The target is an OST-HTH/LOTUS domain-containing protein from Acetobacterium.

Target sequence: MIRNITSEKNGSSQKDIQLKKELIQSFQLIVSENADPSGWANLGLVGSQIAQKHPTFKSKNYGYAKLRSLLEALNLFDIEVRKTANSKNPEALIRNKPQLKVKNAGL

Starting minibinder: QQQQDDDDDDDFFEDFIDASRSLINRTYKLTGSSDIYDKLLKKKKEAIKEIKKNKKKRKELMYKFLEQFKKIYKKYKKKKKSQ

The predicted pose of the binder on its target:
């Protein structure tokens, strides 16, 4: 089965990232495995896990200076930056997007 | 003169700082123990020194220390469930 996440829309059709399906699924699993009950995981921890499990993967090889930018471009994750009560350092959080896509499919 | 061209390492270092802080805070929330919290903070400070000293192995050290913090967090998470 040859399945891509690229959409066949017009315009800049190269905006989709050409990652292997297995790698994308690994990113999603890593987020889930490191998430709290609300589904949110620390982005730094997710990034470290991705780098550890996929040592040859670098976001720069896909034209992104930072992993966060690549993950945003995939459109499979929500990313938020929150201030923590104990620290002035913001915390970046990531979760898998909810699967609510089918509720409005042309009805 | 040393090429400080370690921008990839700087990104991973920021990830290490954020992730270790998150794991230590979550462990403190589980245990309520300032003794464990202080031990983990000391471990983090020592980890940072070692990471900065070993430029060639920074990523490997960051992964190893993060795994240690994850194991500690999971250990206390497991103990709390069984008690």
């Amino acid at each position: 089965m040859i399945r891509n996440i690229t959409s066949e829309k017009n315009g800049s059709s190269q905006k989709d990232i050409q990652l292997k399906k297995e790698l994308i699924q690994s990113f999603q699993l890593i987020v889930s495995e490191n998430a709290d009950p609300s589904g949110w995981a620390n982005l730094g921890l997710v990034g470290s896990q991705i780098a550890q499990k996929h040592p040859t993967f670098k976001s720069k090889n896909y034209g992104y200076a930072k992993l966060r930018s690549l993950l945003e471009a995939l459109n499979l994750f929500d990313i938020e930056v929150r201030k923590t009560a104990n620290s002035k350092n913001p915390e970046a959080l990531i979760r898998n997007k909810p699967q609510l896509k089918v509720k409005n499919a042309g009805l | 003169q040393q090429q400080q061209d370690d921008d990839d390492d700087d990104d991973f270092f920021e990830d290490f700082i954020d992730a270790s802080r998150s794991l230590i805070n979550r462990t403190y929330k589980l245990t309520g123990s300032s003794d464990i919290y202080d031990k983990l903070l000391k471990k983090k400070k020592e980890a940072i020194k070692e990471i900065k000293k070993n430029k060639k192995k920074r990523k490997e050290l960051m992964y190893k220390f993060l795994e240690q913090f994850k194991k500690i967090y999971k250990k206390y998470k497991k103990k709390k469930k069984s008690q």

All structures and binding effects described here are computed, not measured, and may be mistaken.

Replacing Tyr63 with Phe, in the binder's third helix, is expected to help. Tyr packs against the target's Ser48, Ala51 and Gln52, and Phe keeps Ala51 and Gln52. The hydroxyl has no evident hydrogen-bond partner, so removing it may spare the cost of burying a polar group. This mutant becomes the parent, the design on which further replacements are made.

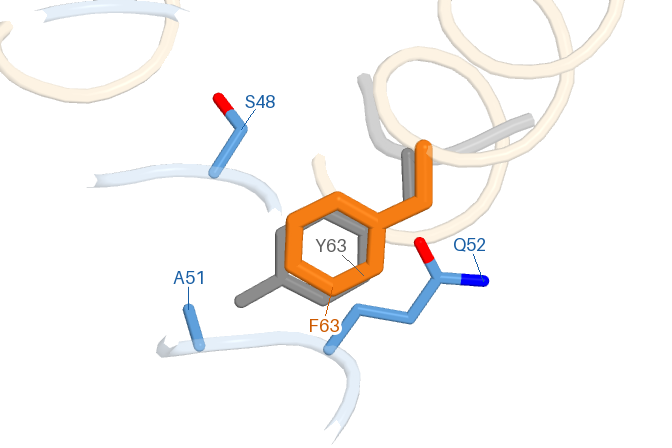
Tyr63 to Phe beside the target's Ser48, Ala51 and Gln52, with the old side chain gray, the new one orange and target residues blue. Dashes in these pictures mark polar contacts in a single prediction; some don't hold up in repeat predictions, and the text doesn't count them.

Phe63 to Trp, together with Glu67 to Lys in the same helix, is computed to be strongly unfavorable. In the parent, Phe63 rests on the target's Ala51 and Gln52, and Glu67 hydrogen-bonds to its Gln49. The mutant has no reliable docking position, and either the larger ring or the reversed charge could be responsible.

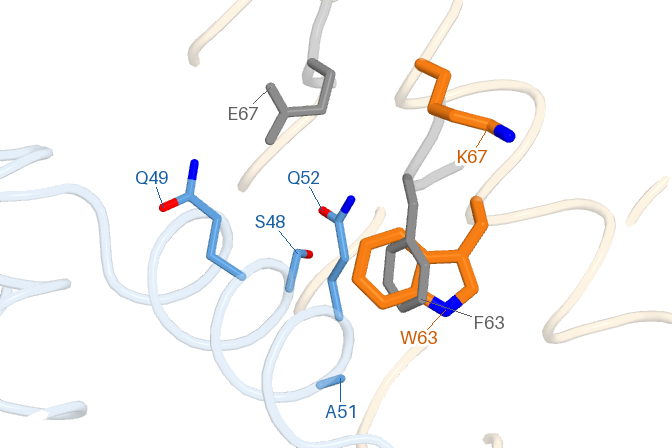
Phe63 to Trp and Glu67 to Lys, near the target's Ser48, Gln49, Ala51 and Gln52.

With Phe63 to Thr and Lys77 to Trp, both in the third helix, the modelled interface deteriorates sharply. No dependable complex emerges. Lys77 has no stable target contact to lose, which casts suspicion on the small, branched Thr, although the new Trp cannot be excluded.

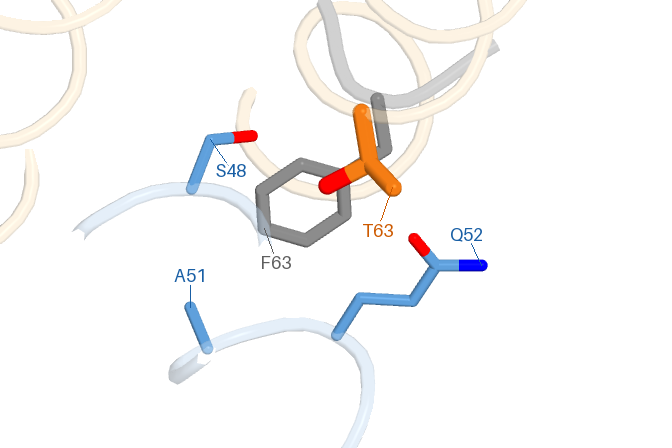
Phe63 to Thr, with the target's Ser48, Ala51 and Gln52.

Ala19 to Pro, in the binder's first helix, is expected to hurt severely. Ala lies against the target's Leu45, whereas the mutant cannot be placed with confidence. Pro lacks the amide hydrogen needed within a helix and probably distorts this closely fitted stretch.

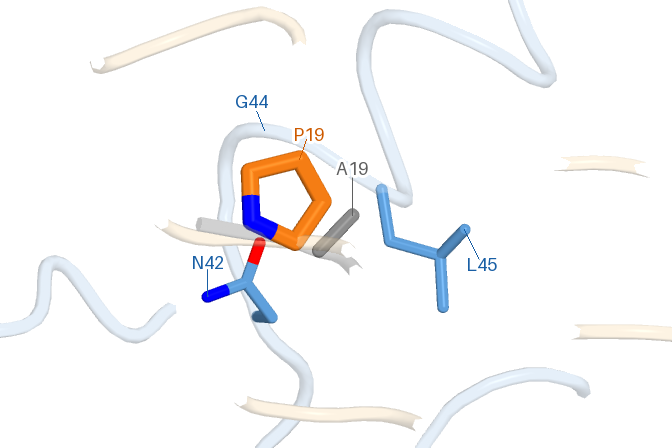
Ala19 to Pro, facing the target's Asn42, Gly44 and Leu45.

Further along that helix, Arg21 to Tyr is computed to be highly unfavorable. Arg leans on Asn89 in a target loop, and with Tyr the binding mode becomes uncertain. A rigid ring may suit this polar loop less well than a flexible, charged chain.

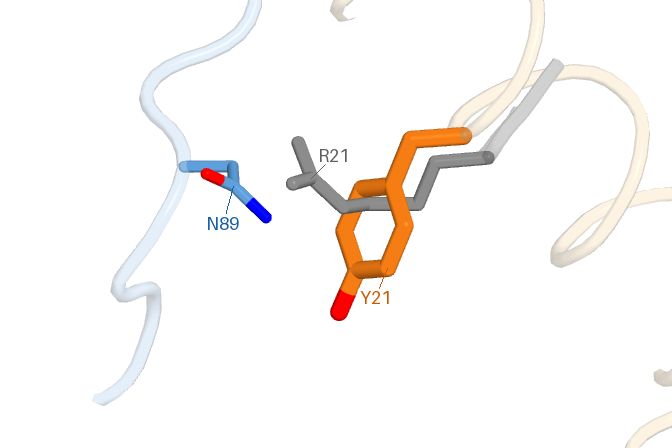
Arg21 to Tyr, next to the target's Asn89.

When Asp15 in the first helix is changed to Asn, the modelled interface improves. Both side chains pack against the target's Gly44, so the contacts do not explain the gain. Plausibly, a neutral amide is easier to bury against the target's helix than a carboxylate. Asn15 is carried forward.

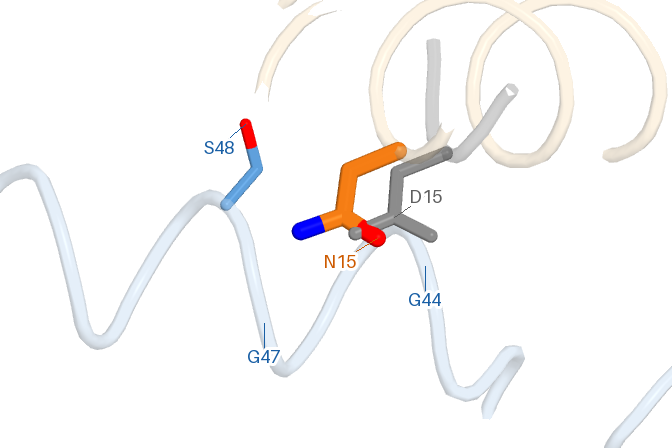
Asp15 to Asn, alongside the target's Gly44, Gly47 and Ser48.

Leu66 to Lys, in the third helix, is expected to hurt greatly. Leu only grazes the target's Ser48, yet the mutant has no trustworthy placement. So light a contact hardly accounts for this; Leu may also support the packing between the binder's helices, where a charge would be costly.

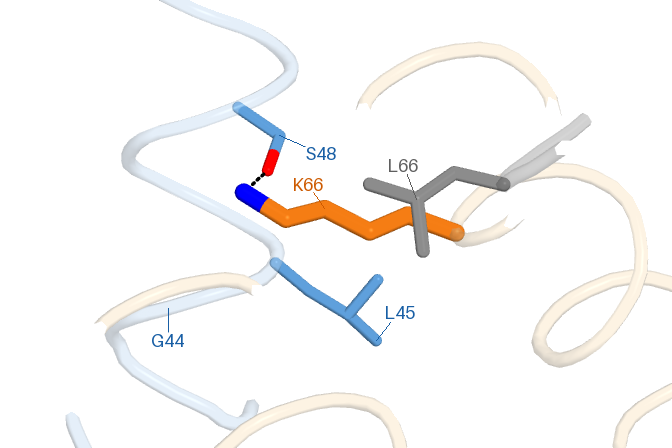
Leu66 to Lys, near the target's Gly44, Leu45 and Ser48.

Combining Asp8 to Asn in the first helix with Phe63 to Leu is computed to be very unfavorable. Asp8 packs against and forms a salt bridge with the target's Lys58, while neutral Asn holds no lasting contact. Leu63 touches the target's Ser48 and Gln52 but leaves Ala51, which Phe covers. Either loss could matter.

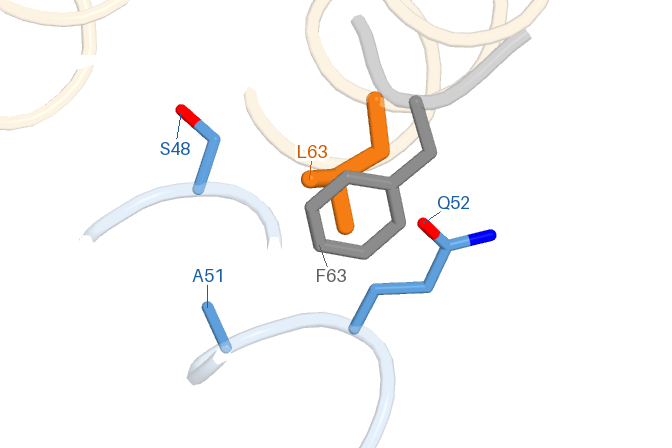
Phe63 to Leu, beside the target's Ser48, Ala51 and Gln52.

Gln1 to Ser at the binder's tip, paired with Asp11 to Glu in the first helix, is expected to help. Position 1 makes no persistent target contact in either form. Nor does Asp11 in the parent, but the longer Glu reaches a hydrogen bond with the backbone of the target's Leu67. That added reach is the likelier cause, though it is not tested alone. Both replacements enter the parent.

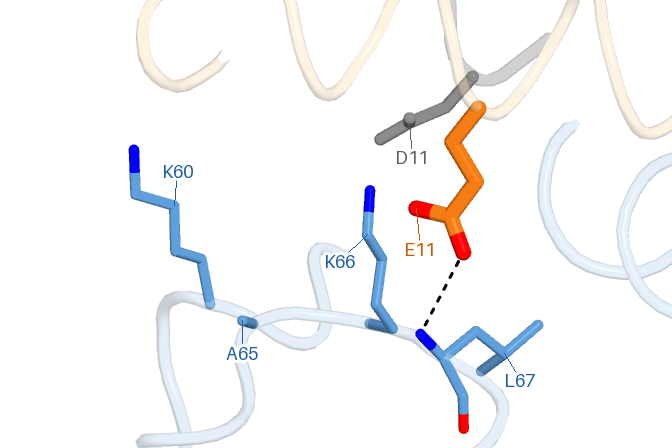
Asp11 to Glu, among the target's Lys60, Ala65, Lys66 and Leu67.

The modelled interface deteriorates markedly when Asp18, in the first helix, becomes Gln. Asp brushes the target's Asn42 and Gly44, and Gln adds faint contacts with its Pro90 and Glu91. Meanwhile, the binder's Arg26 loses its hydrogen bond to the target's Trp40 backbone, and Lys70 loses its bond to the target's Asn34. The longer side chain may nudge the binder out of position.

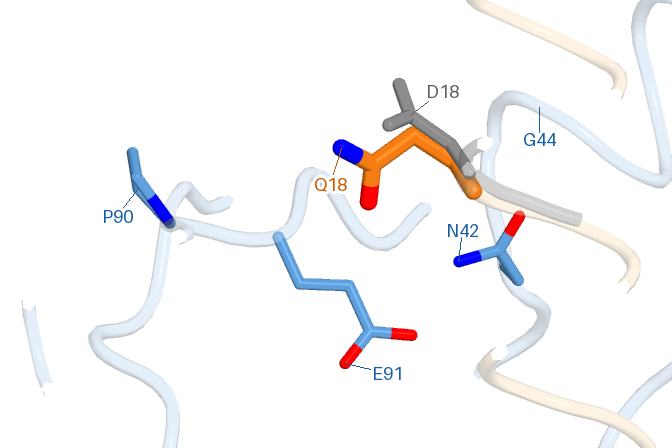
Asp18 to Gln, with the target's Asn42, Gly44, Pro90 and Glu91.

Asp7 to Glu, early in the first helix, is computed to be roughly neutral. A glancing contact with the target's Lys60 becomes a salt bridge, but the binder's Arg26 again lets go of the target's Trp40 backbone. The changes may offset each other, or an exposed ion pair may be worth little. The parent keeps Asp7.

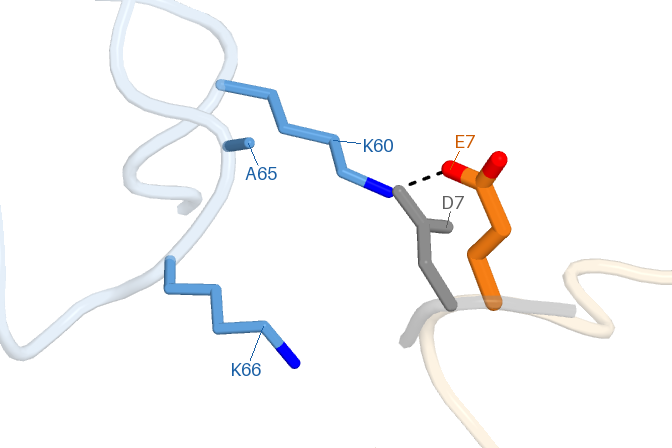
Asp7 to Glu, near the target's Lys60, Ala65 and Lys66.

Making Asp8 to Gln and Asp18 to Leu together is expected to hurt badly. The parent has the salt bridge to the target's Lys58 and light contacts with its Asn42 and Gly44, while the mutant settles into no convincing arrangement. Both positions lose a negative charge and gain bulk, and their contributions cannot be separated.

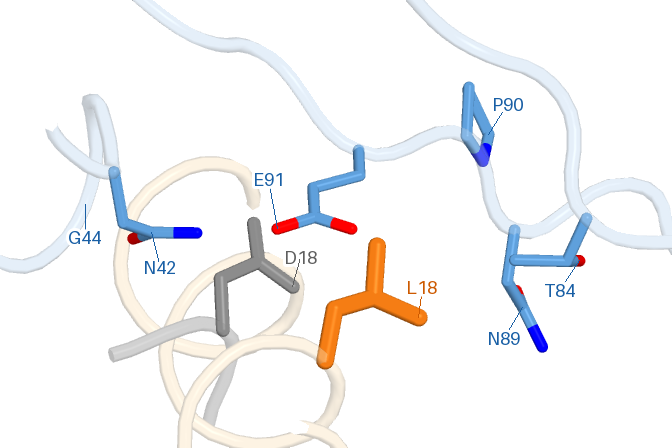
Asp18 to Leu, with the target's Asn42, Gly44, Thr84, Asn89, Pro90 and Glu91.

Ala19 to Val is computed to be strongly unfavorable. Val touches the target's Gly44 as well as Leu45, and the binder's Asn15 gains a hydrogen bond to the Gly44 backbone. However, the binder's Glu11, Ser22 and Leu23 lose their contacts with the target's Leu67, Asn42 and Leu45, respectively. Taken with Pro, this suggests a site that needs a small, helix-favoring residue.

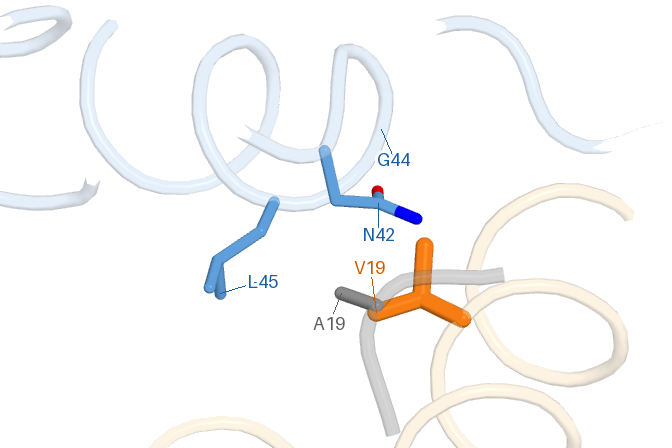
Ala19 to Val, against the target's Asn42, Gly44 and Leu45.

In the mutant carrying Phe16 to Leu and Arg26 to Leu, both in the first helix, the modelled interface deteriorates substantially. Phe16 skims the target's Ser48, whereas Leu16 hydrogen-bonds to it through the backbone. Leu26 cannot replace the bond from Arg to the target's Trp40 backbone. Elsewhere, the binder's Phe12 and Leu66 settle on the target's Ser48 and Glu67 bonds to its Gln52, while Lys70 releases its Asn34. The binder seems to shift, and the new contacts do not compensate.

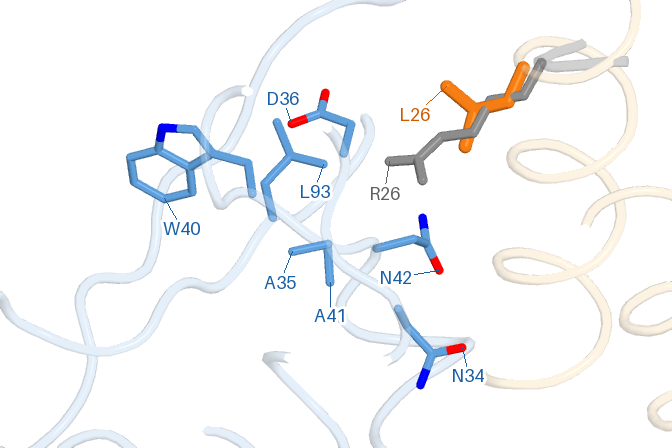
Arg26 to Leu, near the target's Asn34, Ala35, Asp36, Trp40, Ala41 and Asn42.

On its own, Arg26 to Met is expected to hurt. Like Leu, Met has no side-chain donor for the target's Trp40 backbone and finds no stable contact. This suggests that Arg is useful for its charged, hydrogen-bonding tip, which a nonpolar chain cannot supply.

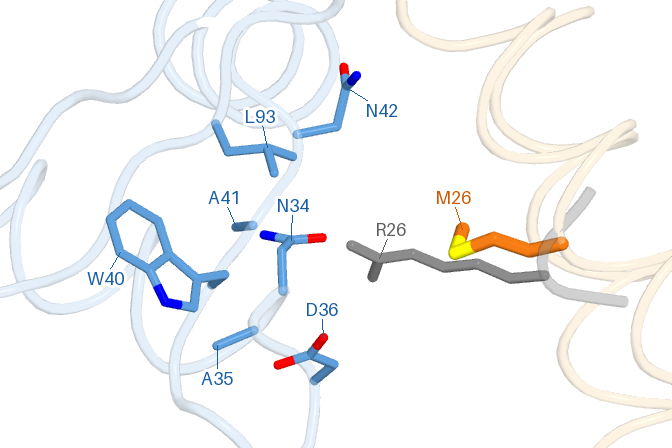
Arg26 to Met, near the target's Asn34, Ala35, Asp36, Trp40, Ala41 and Asn42.

Ser22 to His in the first helix, with Lys70 to Met in the third, leaves the modelled interface about as good as before. His preserves the packing of Ser on the target's Asn42 and its hydrogen bond to Glu91. Met stays on the target's Leu45 but gives up the bonds Lys makes to Asn34 and Gln49, and the binder's Arg26 loses its backbone bond. These hydrogen bonds are apparently not indispensable, though one replacement could mask the other. Neither is retained.

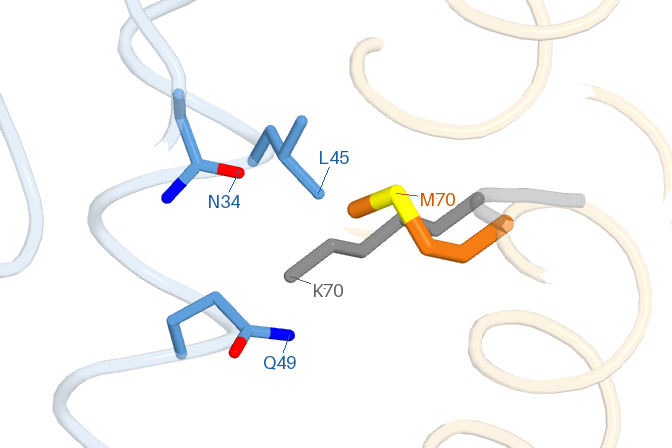
Lys70 to Met, with the target's Asn34, Leu45 and Gln49.

Asp18 to Trp is computed to be highly unfavorable. The light touch of Asp on the target's Asn42 and Gly44 gives way to an undefined binding mode. Gln, Leu and Trp are all larger and uncharged, so the site may need shortness, negative charge or both.

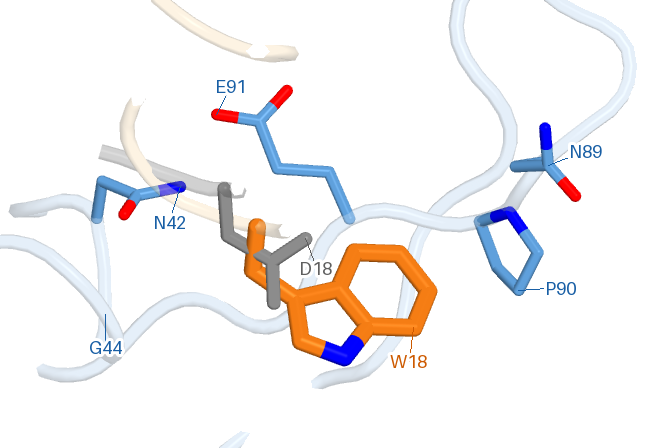
Asp18 to Trp, beside the target's Asn42, Gly44, Asn89, Pro90 and Glu91.

The best design overall combines Gln1 to Ser, Asp11 to Glu, Asp15 to Asn and Tyr63 to Phe. Its interface is confidently modelled and predicted to be far better than the starting one.

Final sequence: SQQQDDDDDDEFFENFIDASRSLINRTYKLTGSSDIYDKLLKKKKEAIKEIKKNKKKRKELMFKFLEQFKKIYKKYKKKKKSQ

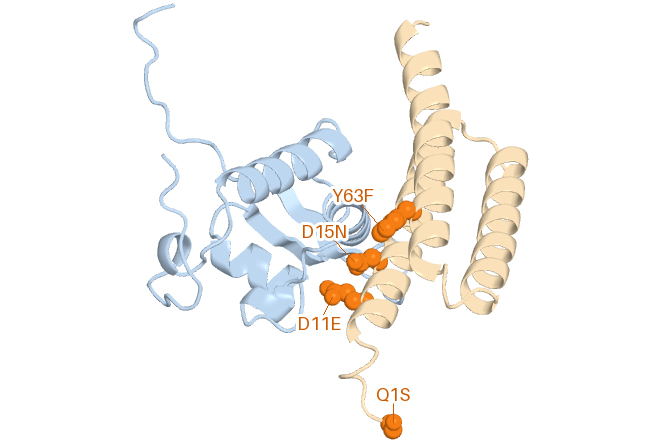
The final complex, with the target pale blue, the binder pale orange and side chains that differ from the start as orange spheres.

The predictions favor a binder whose first and third helices fit closely against the target's helix running from Gly44 to Gln52. On the binder, this means neutral Asn15 over the target's Gly44, small Ala19 and nonpolar Leu23 on its Leu45, and Phe12 and Phe63 on its Ala51. Phe is preferred to Tyr at position 63, while the other residues tried there appear only in unfavorable pairs.

Around this center, the models favor polar side chains of suitable reach. These are Asp8 for the target's Lys58, Glu11 for its Leu67 backbone, Arg21 for Asn89 and Arg26 for the Trp40 backbone. The binder's position 22 can bond to the target's Glu91 as Ser or His, and position 70 can cover its Leu45 as Lys or Met, although these alternatives are tested only together.

The predictions argue against Pro or branching at binder position 19, larger neutral residues at 18, Tyr at 21, nonpolar residues at 26 and Lys at 66. They favor modest adjustments that preserve the fit, since mutants that gain contacts locally can lose more elsewhere.